# Tuning a minibinder against ribonuclease H

The target is a bacterial ribonuclease H.

Target sequence: MSDAVEIYTDGACSGNPGPGGWGVLIRELDKEDTEISGGEKDTTNNRMELLAAIKALESIENNKEIIIYTDSNYVKDGITQWISNWKKNNWKTSNKKPVKNIDLWKELDNVIQNKKINWKWVKGHDGNEGNEKADFLARSALNNL

Starting minibinder: MTRQERYERLLEEAKALAKKYGWEIEADIRGALPYVRIRKGNLRAKFRVASDEAFEKIARYILVNQ

The predicted pose of the binder on its target:
């Protein structure tokens, strides 16, 4: 295990919109795991995926190197393709409509600042123990609404 | 002071901080796998306790989410 903080995130939603949950596992070399989760009654899977990443990152000190795992193509596409242009275009799409989930995207952009983040885009249900734990936390939060 | 006595003192400090900022707190620091859970509304966190550092993490988490 590297000296980096390893973070595993997942979101779950029952319906679109519907009740949702998010889960986070935080691991560090030679330290105890931290588990974080939460839920919302009327949300979407994409919002839960974003919220998981936000809540994970805001809990980490700025001087830490971070490896964050997610299976969300939505988060991947936003981070790797969309967010730079959204910021240039004052958070509007090419059709001049506000970016969907703009509240959470702005929050994610804010918590990313001044952090050393290595994003690992993984396939869902690939047997990764950390991602399976994050999924369990997300679904537990959803089920306890 | 024993480890257990130190953990109990640190837990009392964590409980005071949780109360100040409106967090529910539950702990089992005498069992085989010690832990502390905190909750505020729909936000939940669980910390394993194997050293004093766990209590520093708890305090930081409460203060960051106030």
């Amino acid at each position: 295990m590297s000296d980096a903080v390893e973070i595993y995130t997942d979101g779950a939603c029952s319906g679109n919109p519907g009740p949702g949950g998010w889960g986070v596992l935080i691991r560090e070399l030679d330290k105890e795991d931290t588990e974080i989760s939460g839920g919302e009654k009327d949300t979407t899977n994409n919002r839960m995926e974003l919220l998981a990443a936000i809540k994970a990152l805001e809990s980490i000190e700025n001087n830490k190197e971070i490896i964050i795992y997610t299976d969300s193509n939505y988060v991947k596409d936003g981070i790797t393709q969309w967010i730079s242009n959204w910021k240039k275009n004052n958070w509007k799409t090419s059709n001049k409509k506000p970016v969907k989930n703009i509240d959470l995207w702005k929050e994610l952009d804010n918590v990313i600042q001044n952090k050393k983040i290595n994003w690992k885009w993984v396939k869902g249900h690939d047997g990764n123990e950390g991602n399976e734990k994050a999924d369990f936390l997300a679904r537990s939060a959803l089920n306890n609404l | 002071m024993t480890r257990q006595e130190r953990y109990e003192r640190l837990l009392e400090e964590a409980k005071a901080l949780a109360k100040k900022y409106g967090w529910e707190i539950e702990a089992d620091i005498r069992g085989a796998l010690p832990y502390v859970r905190i909750r505020k509304g729909n936000l939940r966190a669980k910390f394993r306790v194997a050293s004093d550092e766990a209590f520093e993490k708890i305090a930081r988490y409460i203060l960051v989410n106030q």

Every structure here is a prediction, and every verdict on binding is computed from those structures rather than measured.

## The binder's third strand and the loop before it

The first mutant carries Asn42Lys in a binder loop, a swap predicted to impair binding. In the starting design, which serves as the template, Asn42 rests against the target's Gly39 and hydrogen-bonds to its backbone through both main chain and side chain. With lysine, the binder cannot be placed reliably. A short amide probably suits this close approach better than a long, charged chain.

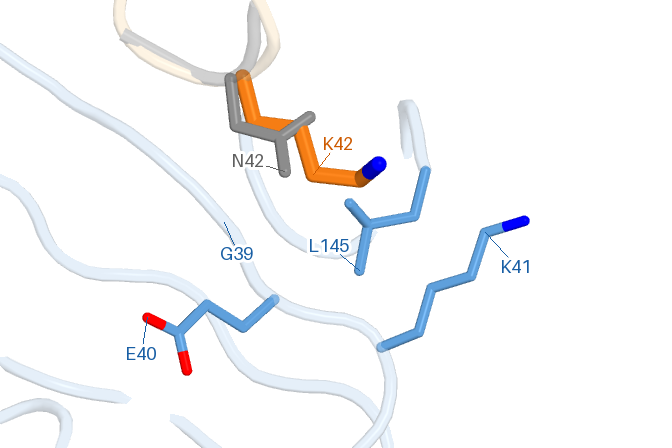
Asn42Lys, with the old side chain in gray, the new one in orange, and the target's Gly39, Glu40, Lys41 and Leu145 in blue. Each close-up shows one of several predicted models, with close polar atoms joined by dashes; some don't hold up in repeat predictions, and the text doesn't count them.

Arg44Lys, on the binder's third strand, is expected to make little difference. Both residues form a backbone hydrogen bond with the target's Ser37, the kind that joins neighboring strands in a sheet. That bond needs no side-chain atoms, which may be why either basic residue serves. The template keeps arginine.

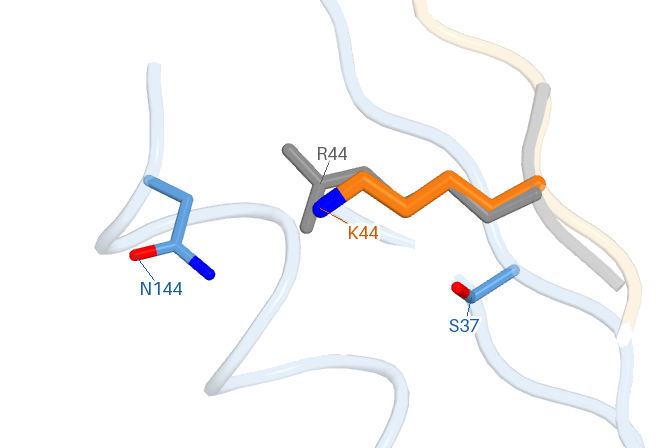
Arg44Lys beside the target's Ser37 and Asn144.

Further along the strand, Phe47Tyr is computed to be neutral. The binder's phenylalanine lies against the target's Thr34, and tyrosine does the same. The added hydroxyl seems to bring neither a benefit nor a cost, and the swap is not kept.

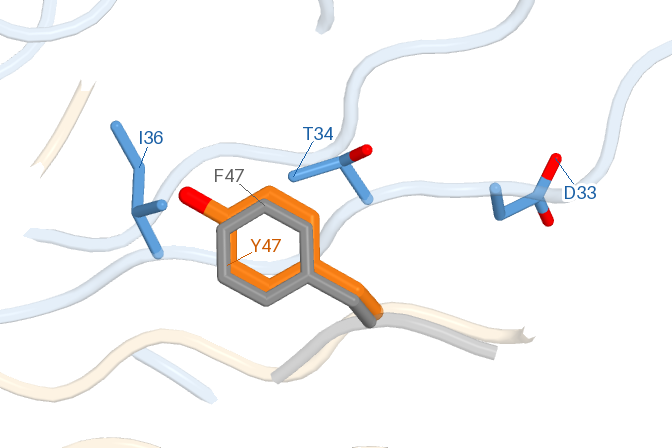
Phe47Tyr with the target's Asp33, Thr34 and Ile36.

At the same position, Phe47Asp is expected to hurt. The ring that covered the target's Thr34 is gone, and no convincing complex emerges. Aspartate offers little nonpolar surface and brings a negative charge toward the target's Glu32 and Asp33, so either change could be responsible.

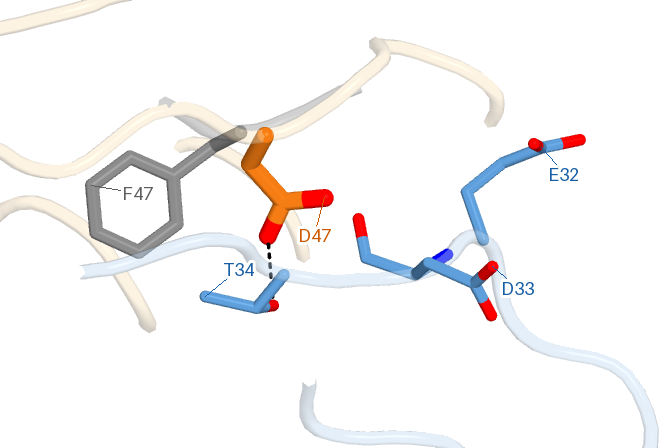
Phe47Asp near the target's Glu32, Asp33 and Thr34.

## Around the target's Glu28 and Thr34

Lys57Glu, in the binder's second helix, is computed to be strongly unfavorable. The template's lysine forms a salt bridge with the target's Glu28, part of a loop rich in acidic residues. The mutant has no dependable binding mode to inspect, but reversing the charge would be expected to turn that attraction into repulsion.

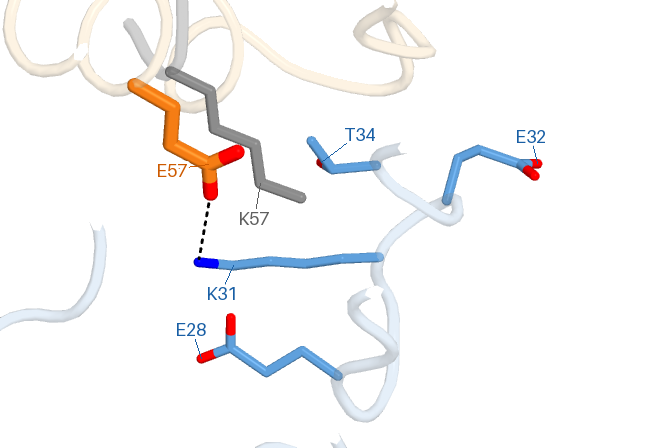
Lys57Glu with the target's Glu28, Lys31, Glu32 and Thr34.

Back on the strand, Phe47Trp leaves predicted binding about where it was. Tryptophan keeps the contact with the target's Thr34 and adds a hydrogen bond to it. Elsewhere, the binder's Ser51 gains a hydrogen bond to the target's Glu32, but the binder's Glu53 comes close to that same acid, and its Tyr61 loses touch with the target's Ser59. These changes may cancel, and the template retains phenylalanine.

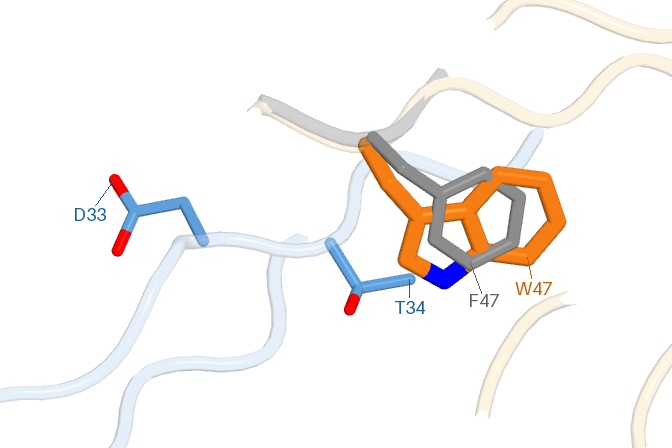
Phe47Trp beside the target's Asp33 and Thr34.

The Phe47His mutant is predicted to impair binding. Phenylalanine sat against the target's Thr34, whereas with histidine the binder's placement becomes uncertain. Histidine is smaller and more polar than the three rings tolerated here, which suggests that the position needs a broad hydrophobic face and that aromaticity alone is not enough.

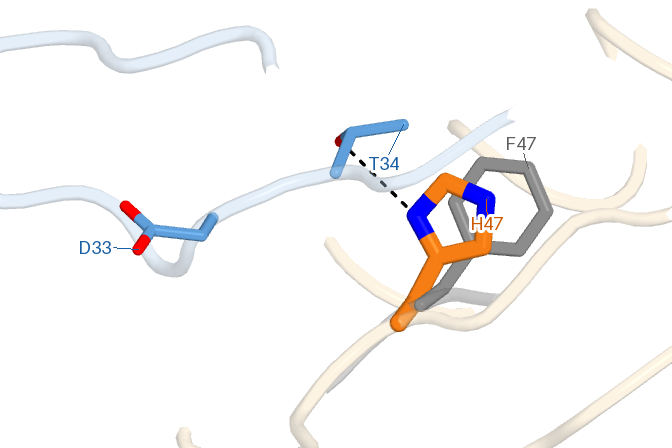
Phe47His with the target's Asp33 and Thr34.

## The strand face near the target's Trp22 and Ile36

Ala45Arg is expected to hurt badly. In the template, this binder alanine only grazes the target's Glu35 and Ile36, and the mutant yields no trustworthy complex. A light contact need not mean spare room: between residues that pair with the target's backbone, a bulky, charged arginine may force the strands apart.

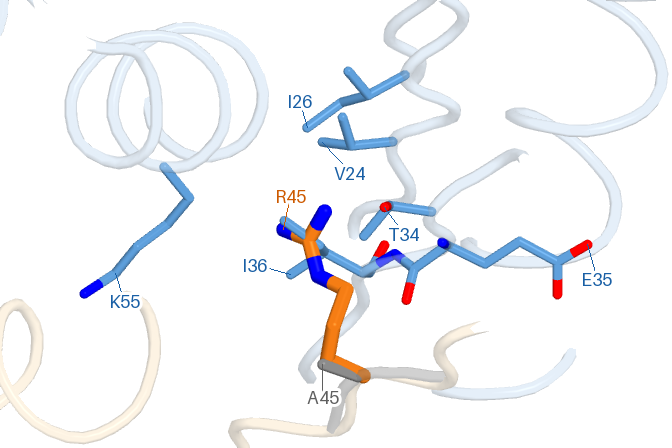
Ala45Arg laid onto the template's pose, among the target's Val24, Ile26, Thr34, Glu35, Ile36 and Lys55.

Leu43Gly is predicted to impair binding severely. The binder's leucine leans on the target's Trp22, and without it the prediction settles on no clear arrangement. Glycine removes the hydrophobic side chain and also makes a strand more flexible, so both packing and backbone shape may suffer.

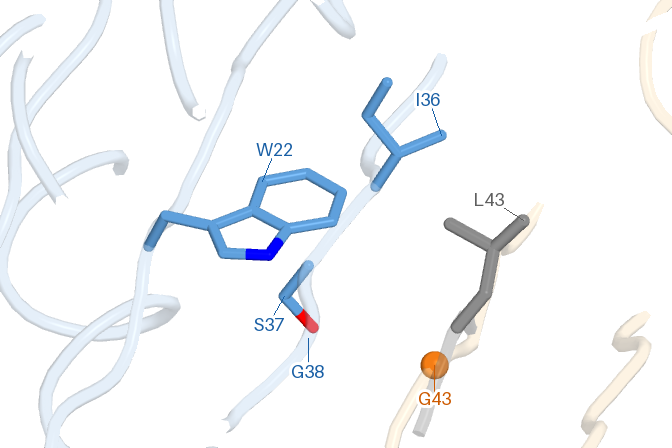
Leu43Gly with the target's Trp22, Ile36, Ser37 and Gly38.

## The two ends of the paired strands

Near the target's acidic loop, the binder swap Lys57Gln is computed to be unfavorable. Glutamine cannot replace lysine's salt bridge to the target's Glu28, and the docked position is no longer secure. The penalty is milder than with glutamate, as one would expect if positive charge is preferred here and negative charge is repelled.

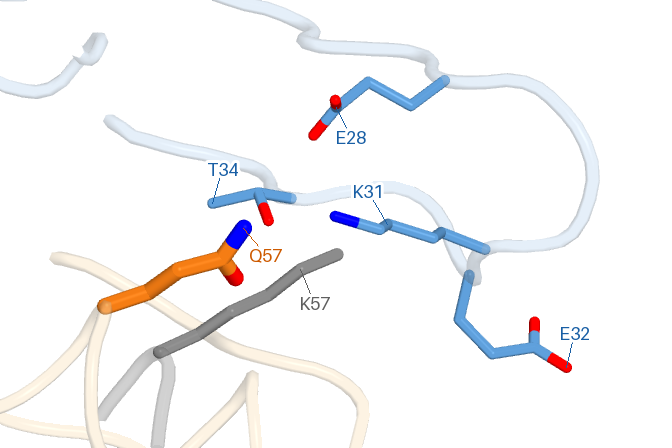
Lys57Gln near the target's Glu28, Lys31, Glu32 and Thr34.

At the other end, Leu43Val is expected neither to help nor to hurt. Valine still reaches the target's Trp22, and the binder's Ala45 now settles against the target's Ile36. A shorter, branched hydrophobic residue, well suited to strands, appears sufficient. The template is still the starting design.

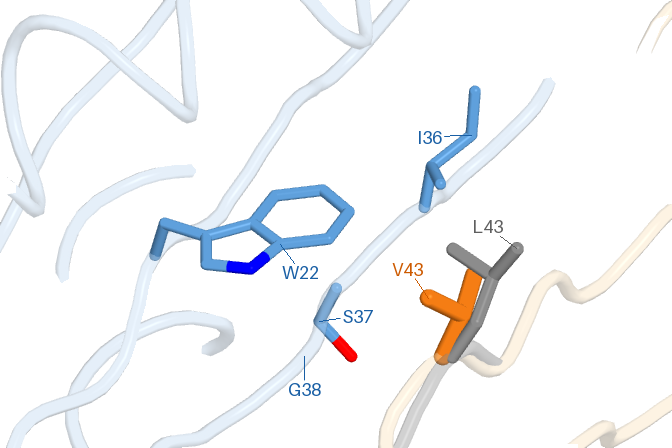
Leu43Val beside the target's Trp22, Ile36, Ser37 and Gly38.

## The binder's second helix

Glu53Gln is predicted to improve binding greatly. The binder's glutamate touched the target's Lys31 and formed a salt bridge with it, but also sat close to the like-charged Glu28. Glutamine gives up these contacts and only brushes the target's Glu32. Meanwhile, the binder's Asn42 meets the target's Leu145, its Arg48 meets the target's Asp33, and its Ser51 hydrogen-bonds to Glu32, while its Tyr61 leaves the target's Ser59.

Removing a negative charge beside an acidic loop is apparently worth more than the lost salt bridge. This mutant becomes the template.

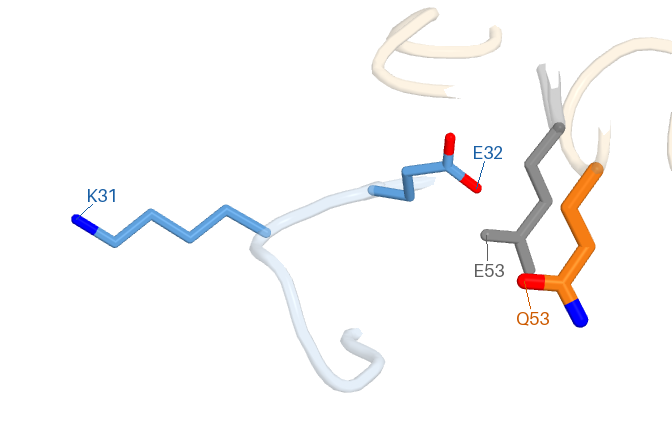
Glu53Gln with the target's Lys31 and Glu32.

On that background, Tyr61Phe is computed to be strongly favorable. Both rings lie against the target's Ile36, so the contacts do not explain the gain. One possibility is that tyrosine's hydroxyl is partly buried without a partner, a cost that phenylalanine avoids. The template now carries both Gln53 and Phe61.

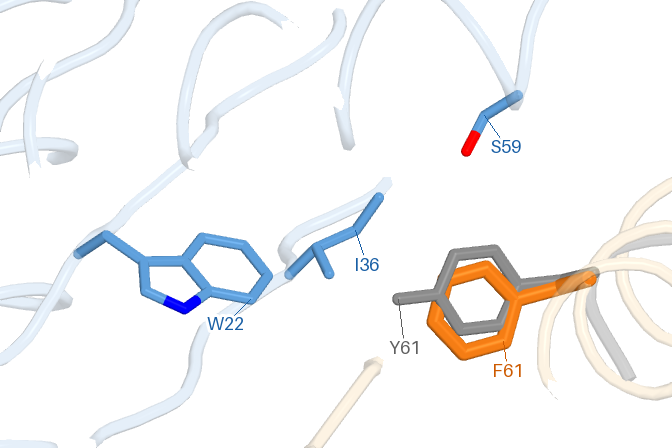
Tyr61Phe near the target's Trp22, Ile36 and Ser59.

Phe61Trp, at the same site, is expected to hurt a great deal. The larger ring keeps the target's Ile36 and also reaches Ser59, and the binder's Asn42 picks up a backbone bond to the target's Gly39. However, the binder's Arg48 and Arg60 lose their packing with the target's Asp33 and Glu61, respectively, and its Lys57 loses a salt bridge that the template makes to the target's Glu32. The extra bulk may nudge the binder away from the acidic loop.

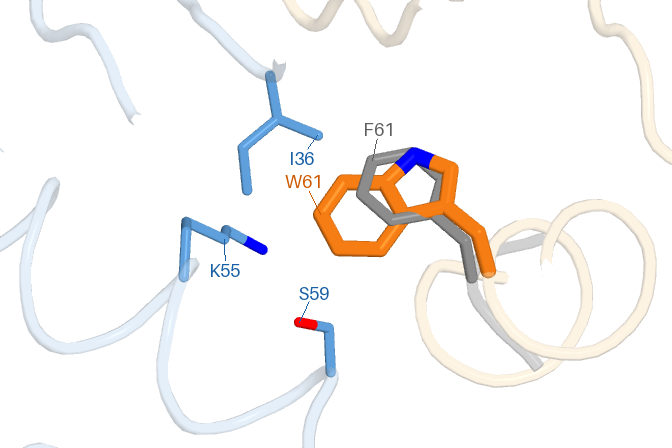
Phe61Trp with the target's Ile36, Lys55 and Ser59.

With Lys57Arg, predicted binding is essentially unchanged. Arginine preserves the salt bridges to the target's Glu28 and Glu32 and lies against both, but drops a hydrogen bond to the Glu32 backbone and approaches the target's positive Lys64. The binder's Arg60 also trades its salt bridge with the target's Glu61 for a hydrogen bond to the backbone of the target's Ile60. Positive charge seems to be what counts at position 57, and the template keeps lysine.

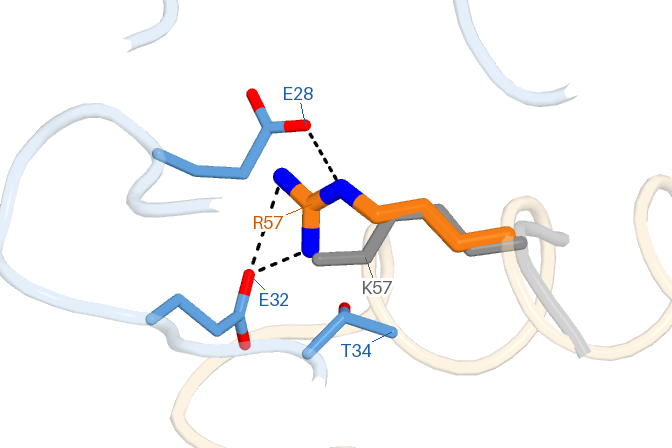
Lys57Arg beside the target's Glu28, Glu32 and Thr34.

## The third strand and the tip of the helix

Leu43Gly, now made in the template with Gln53 and Phe61, is computed to be highly unfavorable. Glycine loses the target's Trp22 and finds no lasting partner, and the binder slides along the target. The binder's Lys46 pairs with the target's Ser37 instead of Glu35, displacing the binder's Arg44. Its Phe47 moves from the target's Thr34 to Ile36, and its Ala45 takes over the Trp22 contact. The side chain at position 43 thus appears to help hold the strands in register.

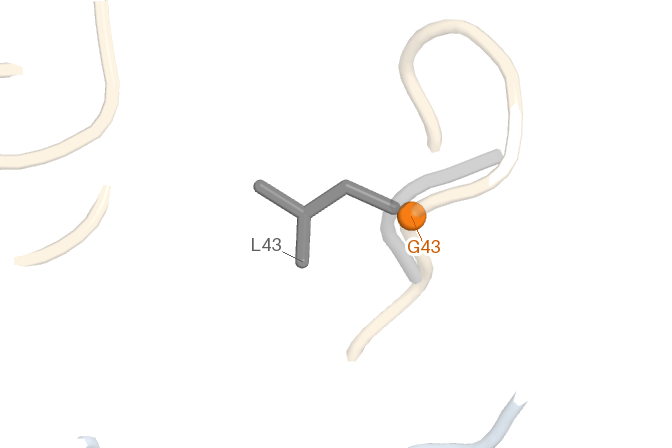
Leu43Gly, with the old binder laid onto the new pose and no target residue near enough to be drawn.

At the tip of the binder's second helix, Asn65Tyr is predicted to impair binding sharply. Asparagine hydrogen-bonds to the target's Lys55, while tyrosine bonds to that residue's backbone and spreads over the target's Glu58 and Ser59. Farther away, the binder's Arg48 loses its backbone bond and packing with the target's Asp33, and its Ala50 loses a hydrogen bond to the target's Glu32. Accommodating the ring may come at the expense of that end of the strand.

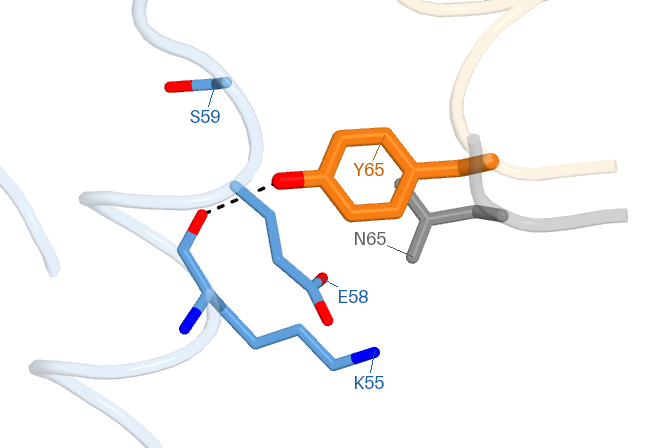
Asn65Tyr with the target's Lys55, Glu58 and Ser59.

Leu43Ala is expected to hurt. Alanine falls short of the target's Trp22 and merely skims Ser37 and Gly38. The binder's Asn42 gains a backbone bond to the target's Gly39, and its Arg60 gains contact with the target's Ser59, but these do not make up the difference. With valine tolerated, alanine worse and glycine much worse, the position seems to need enough hydrophobic bulk to reach the tryptophan.

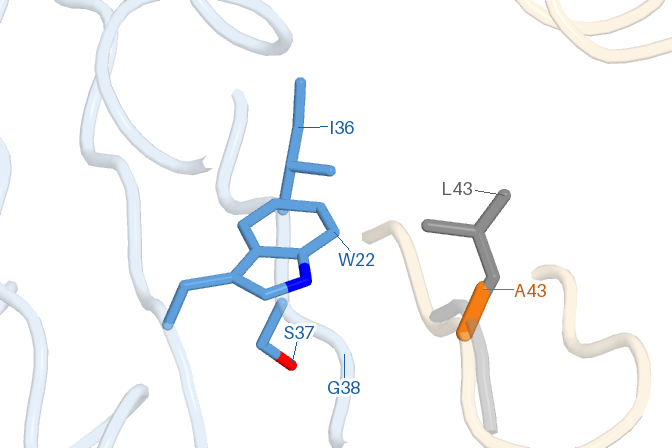
Leu43Ala near the target's Trp22, Ile36, Ser37 and Gly38.

The binder swap Lys46Met is computed to be about neutral. Like lysine, methionine lies along the target's Glu35 and makes a backbone hydrogen bond with it. Despite the acidic neighbor, the positive charge seems to contribute little here, and the swap is not carried forward.

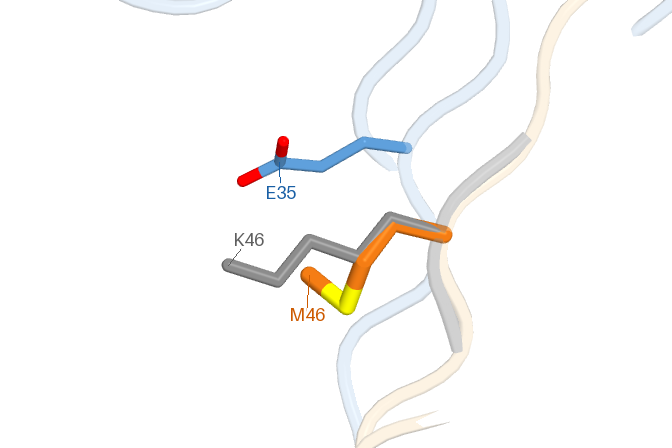
Lys46Met beside the target's Glu35.

## The whole interface

The best design overall is the starting minibinder with Glu53Gln and Tyr61Phe. It is predicted to bind far better than the start, and its interface is modelled with confidence.

Final sequence: MTRQERYERLLEEAKALAKKYGWEIEADIRGALPYVRIRKGNLRAKFRVASDQAFEKIARFILVNQ

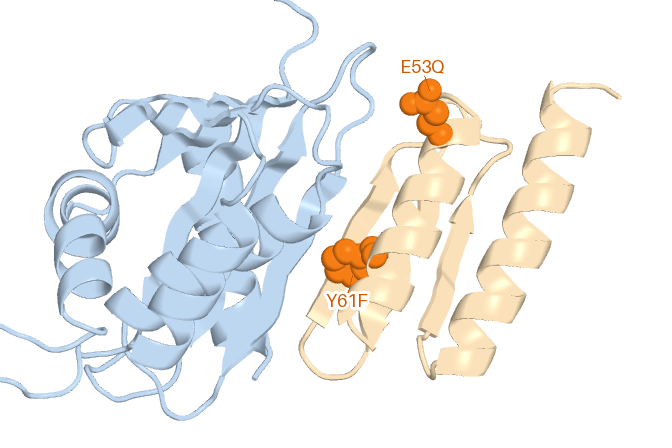
The final complex, with the target in pale blue, the binder in pale orange, and the side chains changed by Glu53Gln and Tyr61Phe as orange spheres.

The predictions favor a binder that lays a strand alongside the target's, with backbone hydrogen bonds from binder positions 44, 46 and 48 to the target's Ser37, Glu35 and Asp33. Similar long side chains are tolerated at 44 and 46, while the neighboring positions appear more selective. Binder position 43 needs a hydrophobic residue such as leucine or valine against the target's Trp22, and 47 needs a large aromatic ring over the target's Thr34. Alanine is much preferred to arginine at 45, and asparagine is preferred to lysine at 42, beside the target's Gly39.

On the binder's helix, the predictions favor a positive residue at 57 and neutral glutamine at 53, facing the target's loop around Glu28 and Glu32. They also favor phenylalanine at 61 against the target's Ile36, and asparagine at 65 beside the target's Lys55. The things to avoid are negative charge near the acidic loop, small side chains at 43, small polar ones at 47, and added bulk at 45, 61 or 65, where a larger residue can cost contacts elsewhere in the interface.